# Nanobody substitutions at the GemA interface

The target was the regulatory protein GemA: MNRRNLDLSKIHIAKKDLGMDDDTYRALLVRVTGVRSAKDLTPKQVGQVLAEFTRLGWQPSKVKAKGRKAPAPVPDRAKLIAKVEAFLAEAKRPWEYVDAMAKRMFKVERAEWLDPVQLHKMVAALTYDARRNGRPER

The starting binder was this nanobody, numbered sequentially along its chain: QVKLEESGGGLVQAGGSLRLSCAASGSTSSIISMGWFRQAPGKEREFVADISVESGDPYYADSVKGRFTIYRDNYKNTVYLQMNSLKPEDTAVYYCNAWDYEELKDYWGQGTQVTVSS

Predicted complex (target, then binder):
């Protein structure tokens, strides 16, 4: 369907604009929709994925909007969120794990509500935790 | 418990440079980041820069990007802040900060004064 191809193109554009690697992207799809491939998304799930990209700092009207002024660059927050997604995917843990960490560390209910400094510390915590739980010193 | 000892503050003319040092001692094995905050008279303490202990990845406040560099000694629990192109608005007490993941708390140094004259 031509509409399906348009929906998949929007997801590809958002992934590219955010600088998201494939592993991080797949982790996002699984977390938000439960499926690993964009081709398996329903129209409702496409909207959920695009909404999540927007929460990560993607602003399609700011990058290539026709007839609109160019927006600000993609913020550093998207890169940090992508790192969190990669850690969760590798550890096979749900997003709620990071929400629990954010609540313990900073009293912030949702990890996506962390400010950039807190989010940087979250990535440091996930790196420390992965070393301690998954890999002894080589 | 962690003890943070700062050094390197002082008086410098606008456009000049200073390097701050912060040495951490004590039970430092679960410190996951170290960094700097600053507080000018009558203002709230504000973030300056942070560095991840494990990865060495830095993060900067917008106001200091391109002028300040945070880095860590590979063999010591010491973090440095190289401050270049200093401006009068950089005048503040600079505090070293360390975050302990297991205790879920910040540690703070005593502060070191940086004064930038015009």
């Amino acid at each position: 369907m031509n509409r399906r191809n348009l929906d998949l193109s929007k997801i590809h554009i958002a992934k590219k604009d955010l600088g998201m690697d494939d592993d991080t992207y797949r982790a996002l799809l699984v977390r938000v929709t439960g499926v690993r491939s964009a081709k398996d998304l329903t129209p409702k799930q496409v909207g959920q994925v695009l909404a999540e990209f927007t929460r990560l700092g993607w602003q399609p009207s700011k990058v290539k909007a026709k007839g609109r002024k160019a927006p600000a660059p993609v913020p550093d927050r998207a890169k940090l969120i992508a790192k969190v997604e990669a850690f969760l995917a590798e550890a096979k843990r749900p997003w709620e794990y990071v929400d629990a960490m954010a609540k313990r560390m900073f009293k912030v209910e949702r990890a996506e509500w962390l400010d950039p400094v807190q989010l940087h510390k979250m990535v440091a915590a996930l790196t420390y935790d992965a070393r301690r739980n998954g890999r002894p010193e080589r | 418990q962690v003890k943070l000892e700062e050094s390197g503050g002082g008086l410098v003319q606008a456009g000049g440079s200073l390097r701050l040092s912060c040495a951490a001692s004590g039970s430092t094995s679960s410190i996951i980041s170290m960094g700097w905050f600053r507080q000018a008279p009558g203002k709230e303490r504000e973030f300056v820069a942070d560095i991840s202990v494990e990865s060495g990845d830095p993060y900067y406040a917008d106001s200091v990007k391109g002028r300040f560099t945070i880095y860590r000694d590979n063999y010591k629990n010491t973090v440095y802040l190289q401050m270049n192109s200093l401006k009068p608005e950089d005048t503040a007490v600079y505090y070293c900060n360390a975050w302990d993941y297991e205790e879920l708390k910040d540690y703070w140094g005593q502060g070191t004064q940086v004064t930038v004259s015009s």

All structures and binding effects described here were predicted by computation rather than measured in a laboratory.

## CDR1, CDR2 and the surface around GemA's H120

The mutant combining I32L in CDR1 and N97E in CDR3 ranked lower than the starting design, which served as the first reference. The binder's I32 had rested against GemA's A124, A125 and Y128, while N97 only grazed GemA's K121. The mutant could not be placed reliably on the target, and neither substitution could be singled out as the cause.

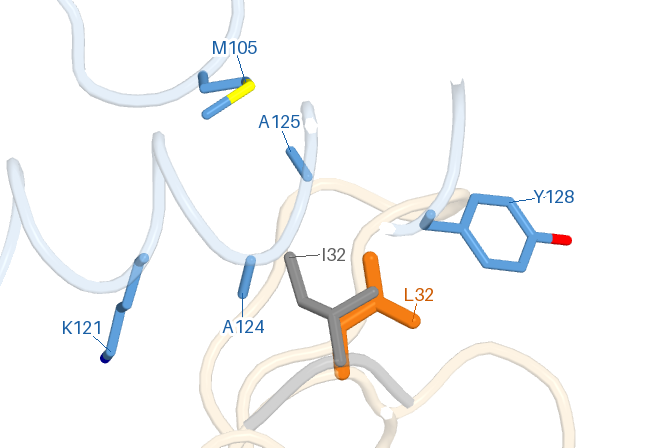
I32L near GemA's M105, K121, A124, A125 and Y128, with the old side chain gray, the new one orange and target residues blue. Throughout, dashed lines are the polar contacts of just the one model drawn; the text follows the consensus of the predictions, so the two can differ.

Y59H, in CDR2, was predicted to impair binding. Tyrosine had covered GemA's P116, V117 and H120, whereas histidine reached only H120. The binder shifted, and its S33 and D50 lost their bonds to GemA's K121, which paired with the binder's D106 instead. The smaller, more polar ring probably made a poor cover for the nonpolar proline and valine.

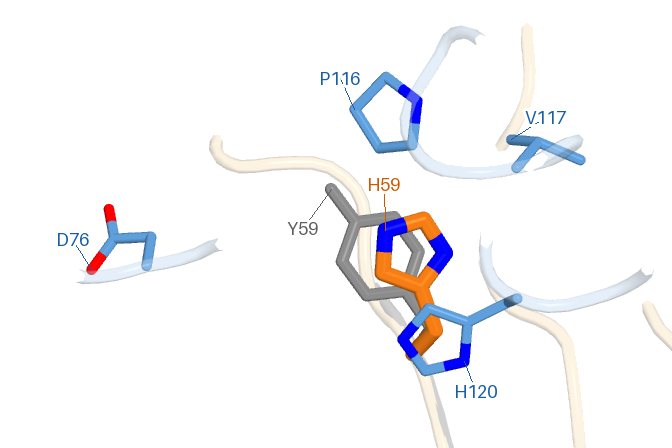
Y59H beside GemA's D76, P116, V117 and H120.

D50I, also in CDR2, was predicted to be beneficial, and this mutant became the reference. Aspartate had touched GemA's H120 and formed a salt bridge with K121; isoleucine packed against both. Although the binder's S33 lost its hydrogen bond to K121, its D106 took over the salt bridge, and its Y101 gained a hydrogen bond to GemA's D129. Burying a charge costs favorable interactions with water, so a hydrophobic residue may have suited this spot better, provided the lysine found another partner.

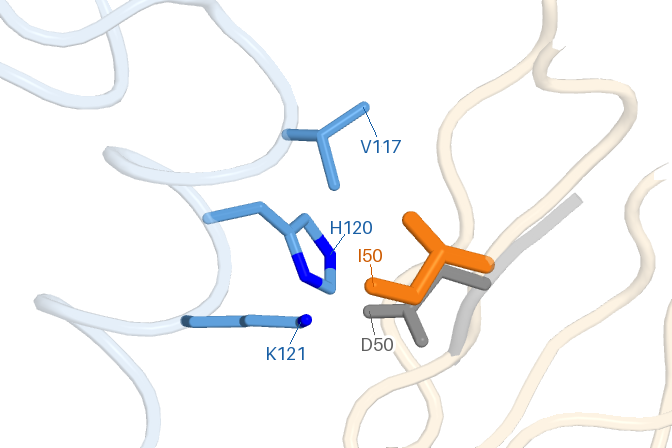
D50I with GemA's V117, H120 and K121.

Together, S30W in CDR1 and E54P in CDR2 were superior by the score, and both were carried forward. Serine had touched GemA's Y128, and the larger tryptophan also reached R132. Proline gave up glutamate's salt bridge to GemA's R131 but hydrogen-bonded to that residue through the backbone and nestled against A124, T127 and Y128. Broader packing seemed to outweigh the lost polar contacts, including those of the binder's E102 with GemA's Y128 and R132, though this mutant could not divide the credit.

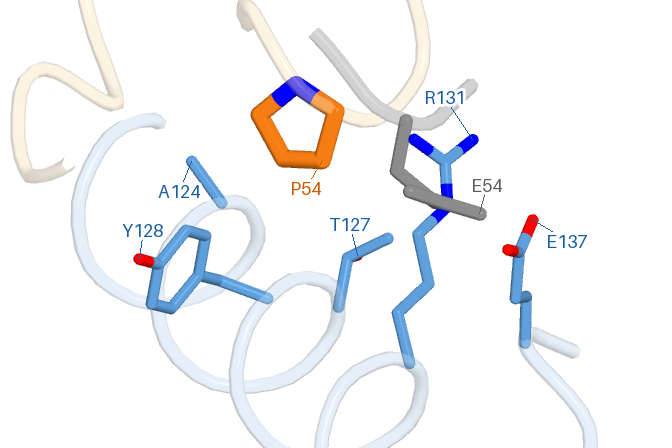
E54P among GemA's A124, T127, Y128, R131 and E137.

The CDR2 mutant I51K was expected to be a weaker binder than the new reference. Both side chains only brushed GemA's H120, but neighboring contacts rearranged, with the binder's P54 leaving GemA's A124 and its I50 moving from GemA's V117 to K121. Position 51 usually points into a nanobody's core, where a charge could have disturbed the loop's support.

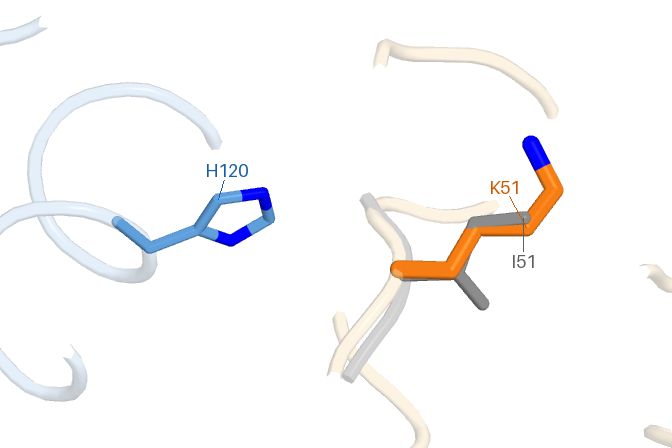
I51K near GemA's H120.

Pairing P54E with Y101F in CDR3 was predicted to be strongly deleterious, and the binder shifted on the target. Glutamate regained the salt bridge to GemA's R131 but lost proline's packing on A124 and T127. Phenylalanine kept tyrosine's contacts with GemA's M105, A125 and Y128 but, lacking a hydroxyl, could not hydrogen-bond to D129. Either substitution might have caused the decline.

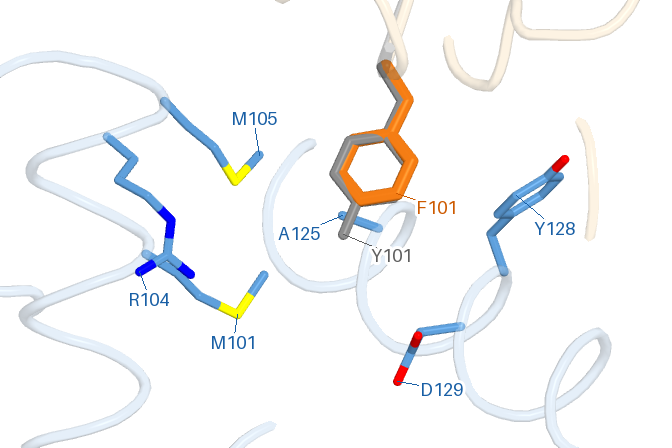
Y101F with GemA's M101, R104, M105, A125, Y128 and D129.

S33L, in CDR1, was predicted to be neutral, so the reference stayed. Leucine preserved serine's contact with GemA's K121 and extended to H120, while the binder's D57 lost its backbone hydrogen bond to that histidine. The gain and loss may have canceled.

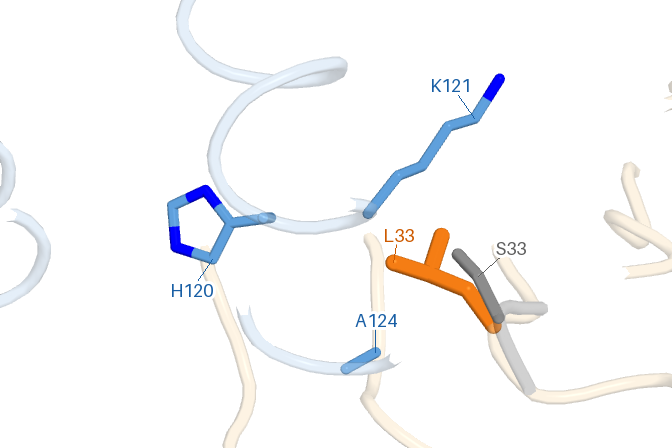
S33L beside GemA's H120, K121 and A124.

The double mutant I50T and I51K ranked lower. Threonine kept isoleucine's contact with GemA's H120 but not V117, and the lysine again barely met H120. A smaller, more polar residue at position 50 plausibly packed less well, but I51K had ranked lower by itself, so the cost of threonine remained unknown.

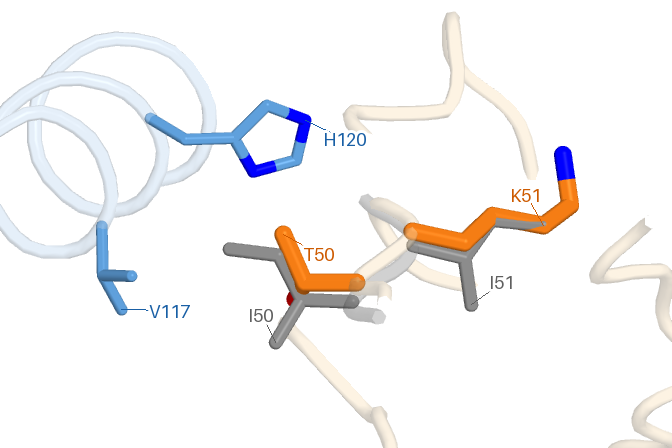
I50T and I51K near GemA's V117 and H120.

## The edges of the interface

S55F, in CDR2, was inferior by the score. Serine had made glancing contact with GemA's T127 and R131, and phenylalanine merely skimmed T127. The contacts did little to explain the result, although a large hydrophobic ring left exposed to water would have offered little benefit.

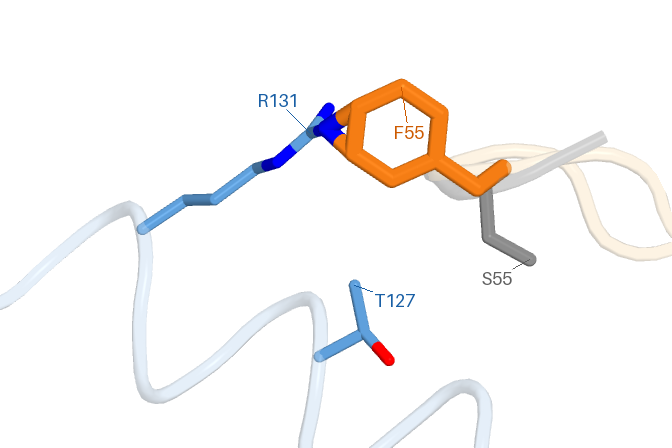
S55F next to GemA's T127 and R131.

With S33T, the ranking was essentially unchanged, and serine was kept. Threonine touched GemA's K121 just as serine had. Nearby, the binder's I50 exchanged GemA's V117 for K121, and its Y59 lost contact with GemA's D76. Taken with the leucine mutant, this suggested that position 33 tolerated modest extra bulk without profiting from it.

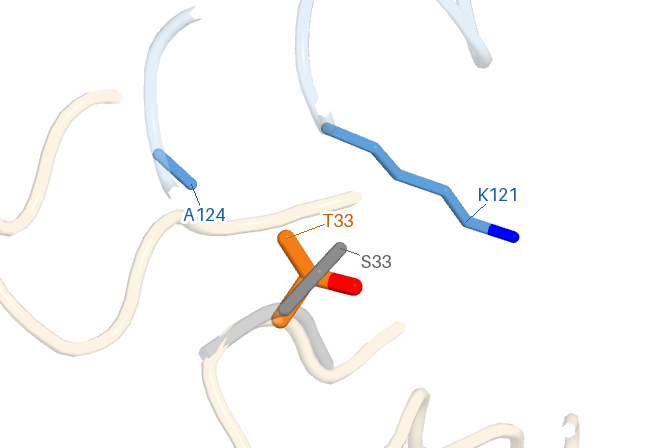
S33T with GemA's K121 and A124.

The CDR3 substitution L104I was predicted to leave binding about the same and was not adopted. Leucine had lain against GemA's R104 and M105, while isoleucine, which branches closer to the backbone, touched only M105. The contact with the arginine therefore appeared dispensable.

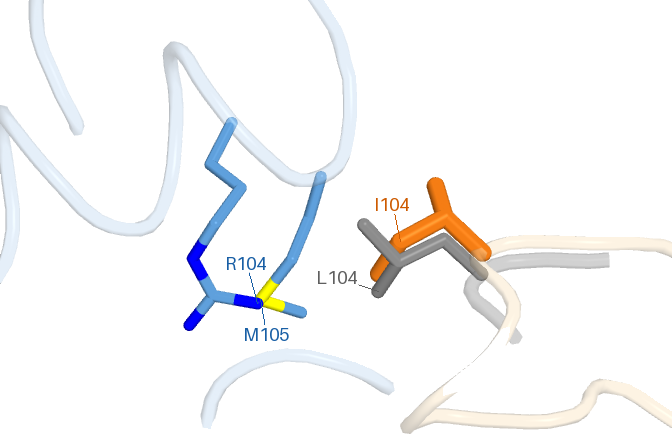
The binder's L104I beside GemA's R104 and M105.

## The loops around GemA's M105, A124 and Y128

Combining I51K with Y101G was predicted to impair binding severely, and no trustworthy arrangement of the complex emerged. Position 51 had hardly touched the target, but the binder's Y101 had packed against GemA's M105, A125 and Y128 and hydrogen-bonded to D129. Glycine removed that side chain and probably loosened CDR3. Since I51K alone had caused a smaller decline, losing the ring likely added to the damage.

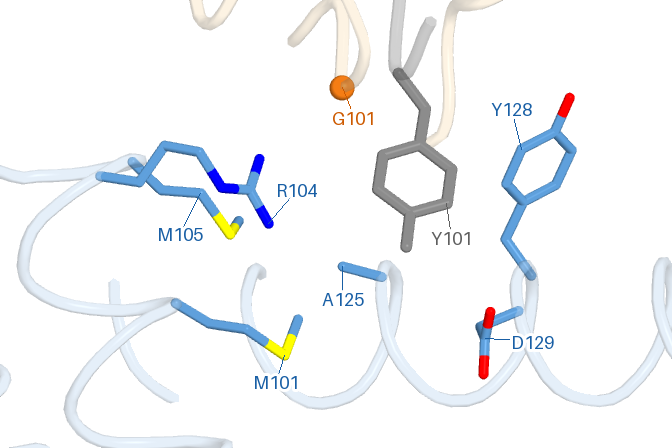
Y101G with GemA's M101, R104, M105, A125, Y128 and D129.

I32Y, in CDR1, was predicted to improve binding and gave the next reference. Tyrosine retained isoleucine's packing on GemA's A124, A125 and Y128 and added a hydrogen bond to R132. Small alanine side chains leave a helix surface open to a flat ring, and the hydroxyl could plausibly reach the polar residue beyond. The gain came even though the binder's W30 lost contact with GemA's Y128 and R132, and its S33 with GemA's K121.

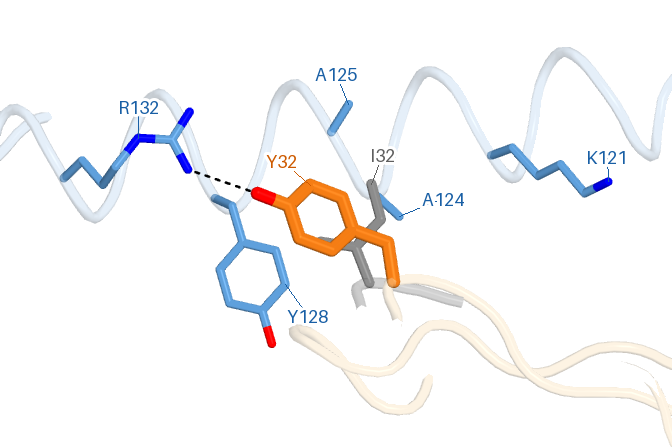
I32Y among GemA's K121, A124, A125, Y128 and R132.

I51L ranked level with this reference, and isoleucine stayed. Leucine likewise only grazed GemA's H120. Its tolerance, set against the result for lysine, supported the idea that this position needed a hydrophobic residue for the nanobody's own structure.

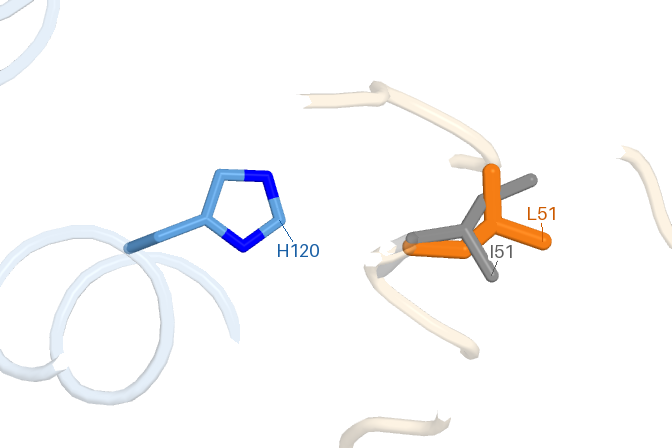
I51L near GemA's H120.

The CDR3 mutant W99F was expected to be a weaker binder. Tryptophan had spanned GemA's M105, F106 and K121, but phenylalanine fell short of M105. The binder's Y32 also lost its contact with GemA's A124 and its hydrogen bond to R132. The larger ring system apparently both filled this site and helped to position CDR1.

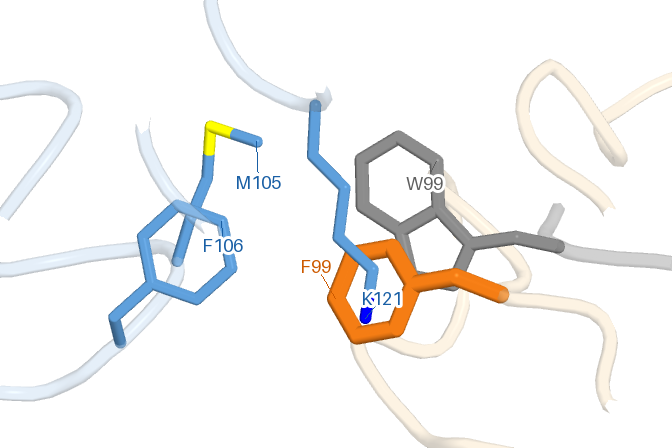
W99F with GemA's M105, F106 and K121.

S52L and P54L, introduced together in CDR2, were far inferior by the score. Leucine at position 52 pressed against GemA's H120 and A124, which serine had scarcely touched. Leucine at position 54 packed on GemA's T127, Y128 and R131 but lost proline's contact with A124 and the backbone hydrogen bond to R131. Crowding or a changed loop shape could have been responsible, and the two substitutions could not be separated.

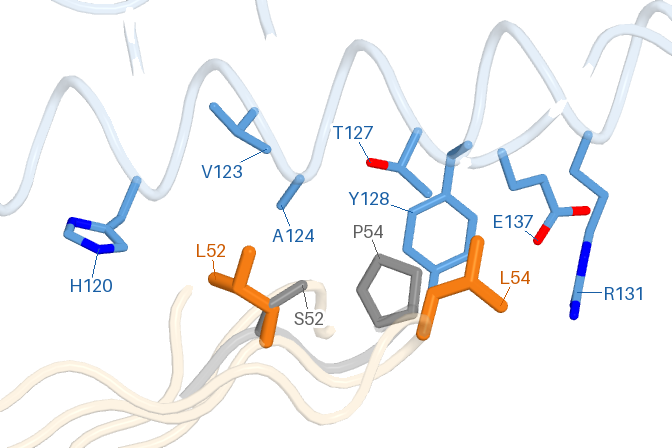
P54L and S52L among GemA's H120, V123, A124, T127, Y128, R131 and E137.

P54E on its own ranked far lower than the reference. Glutamate formed a salt bridge with GemA's R131 but lost the packing on A124 and Y128 and the backbone hydrogen bond, and it brought a negative charge close to GemA's E137. Isolating this substitution showed that proline was strongly preferred over glutamate here, probably for its compact fit and its restraint of the loop.

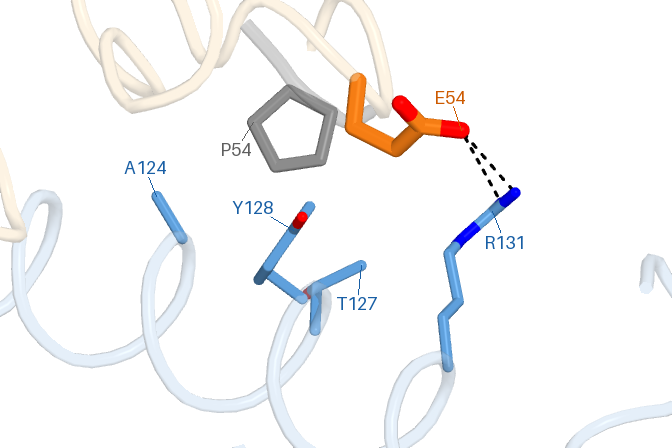
P54E beside GemA's A124, T127, Y128 and R131.

## The complete interface

The best design carried S30W, I32Y, D50I and E54P. It ranked far higher than the starting nanobody, and its interface was predicted with confidence.

Its sequence was: QVKLEESGGGLVQAGGSLRLSCAASGSTSWIYSMGWFRQAPGKEREFVAIISVPSGDPYYADSVKGRFTIYRDNYKNTVYLQMNSLKPEDTAVYYCNAWDYEELKDYWGQGTQVTVSS

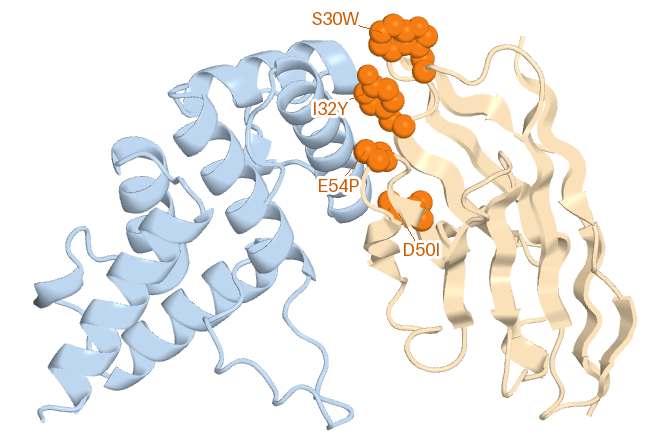
The whole final complex, with GemA pale blue, the binder pale orange and side chains that differ from the start shown as orange spheres.

The predictions favored hydrophobic and aromatic coverage of GemA's helical surface. In CDR1, that meant tyrosine at binder position 32, lying over GemA's A124, A125 and Y128 and hydrogen-bonding to R132. In CDR2, it meant isoleucine at 50 against GemA's V117 and H120, proline at 54 against A124, T127 and Y128, and tyrosine at 59 over P116 and V117. In CDR3, tryptophan at 99, tyrosine at 101 and leucine or isoleucine at 104 gathered around GemA's M105. The benefit of W30 was never isolated.

The binder's framework F47 also packed on GemA's V117, and salt bridges joined its D57, K65 and D106 to GemA's K83, D76 and K121, respectively, though none of these binder positions was varied.

The predictions disfavored acidic residues at binder positions 50 and 54, even though they formed salt bridges, as well as lysine at 51, phenylalanine at 55 and smaller rings at 59 and 99. Glycine at 101 and leucines at 52 and 54 were suspect, but were tried only in combinations. Overall, the models favored close packing and a well-supported CDR2 over added charge or bulk alone.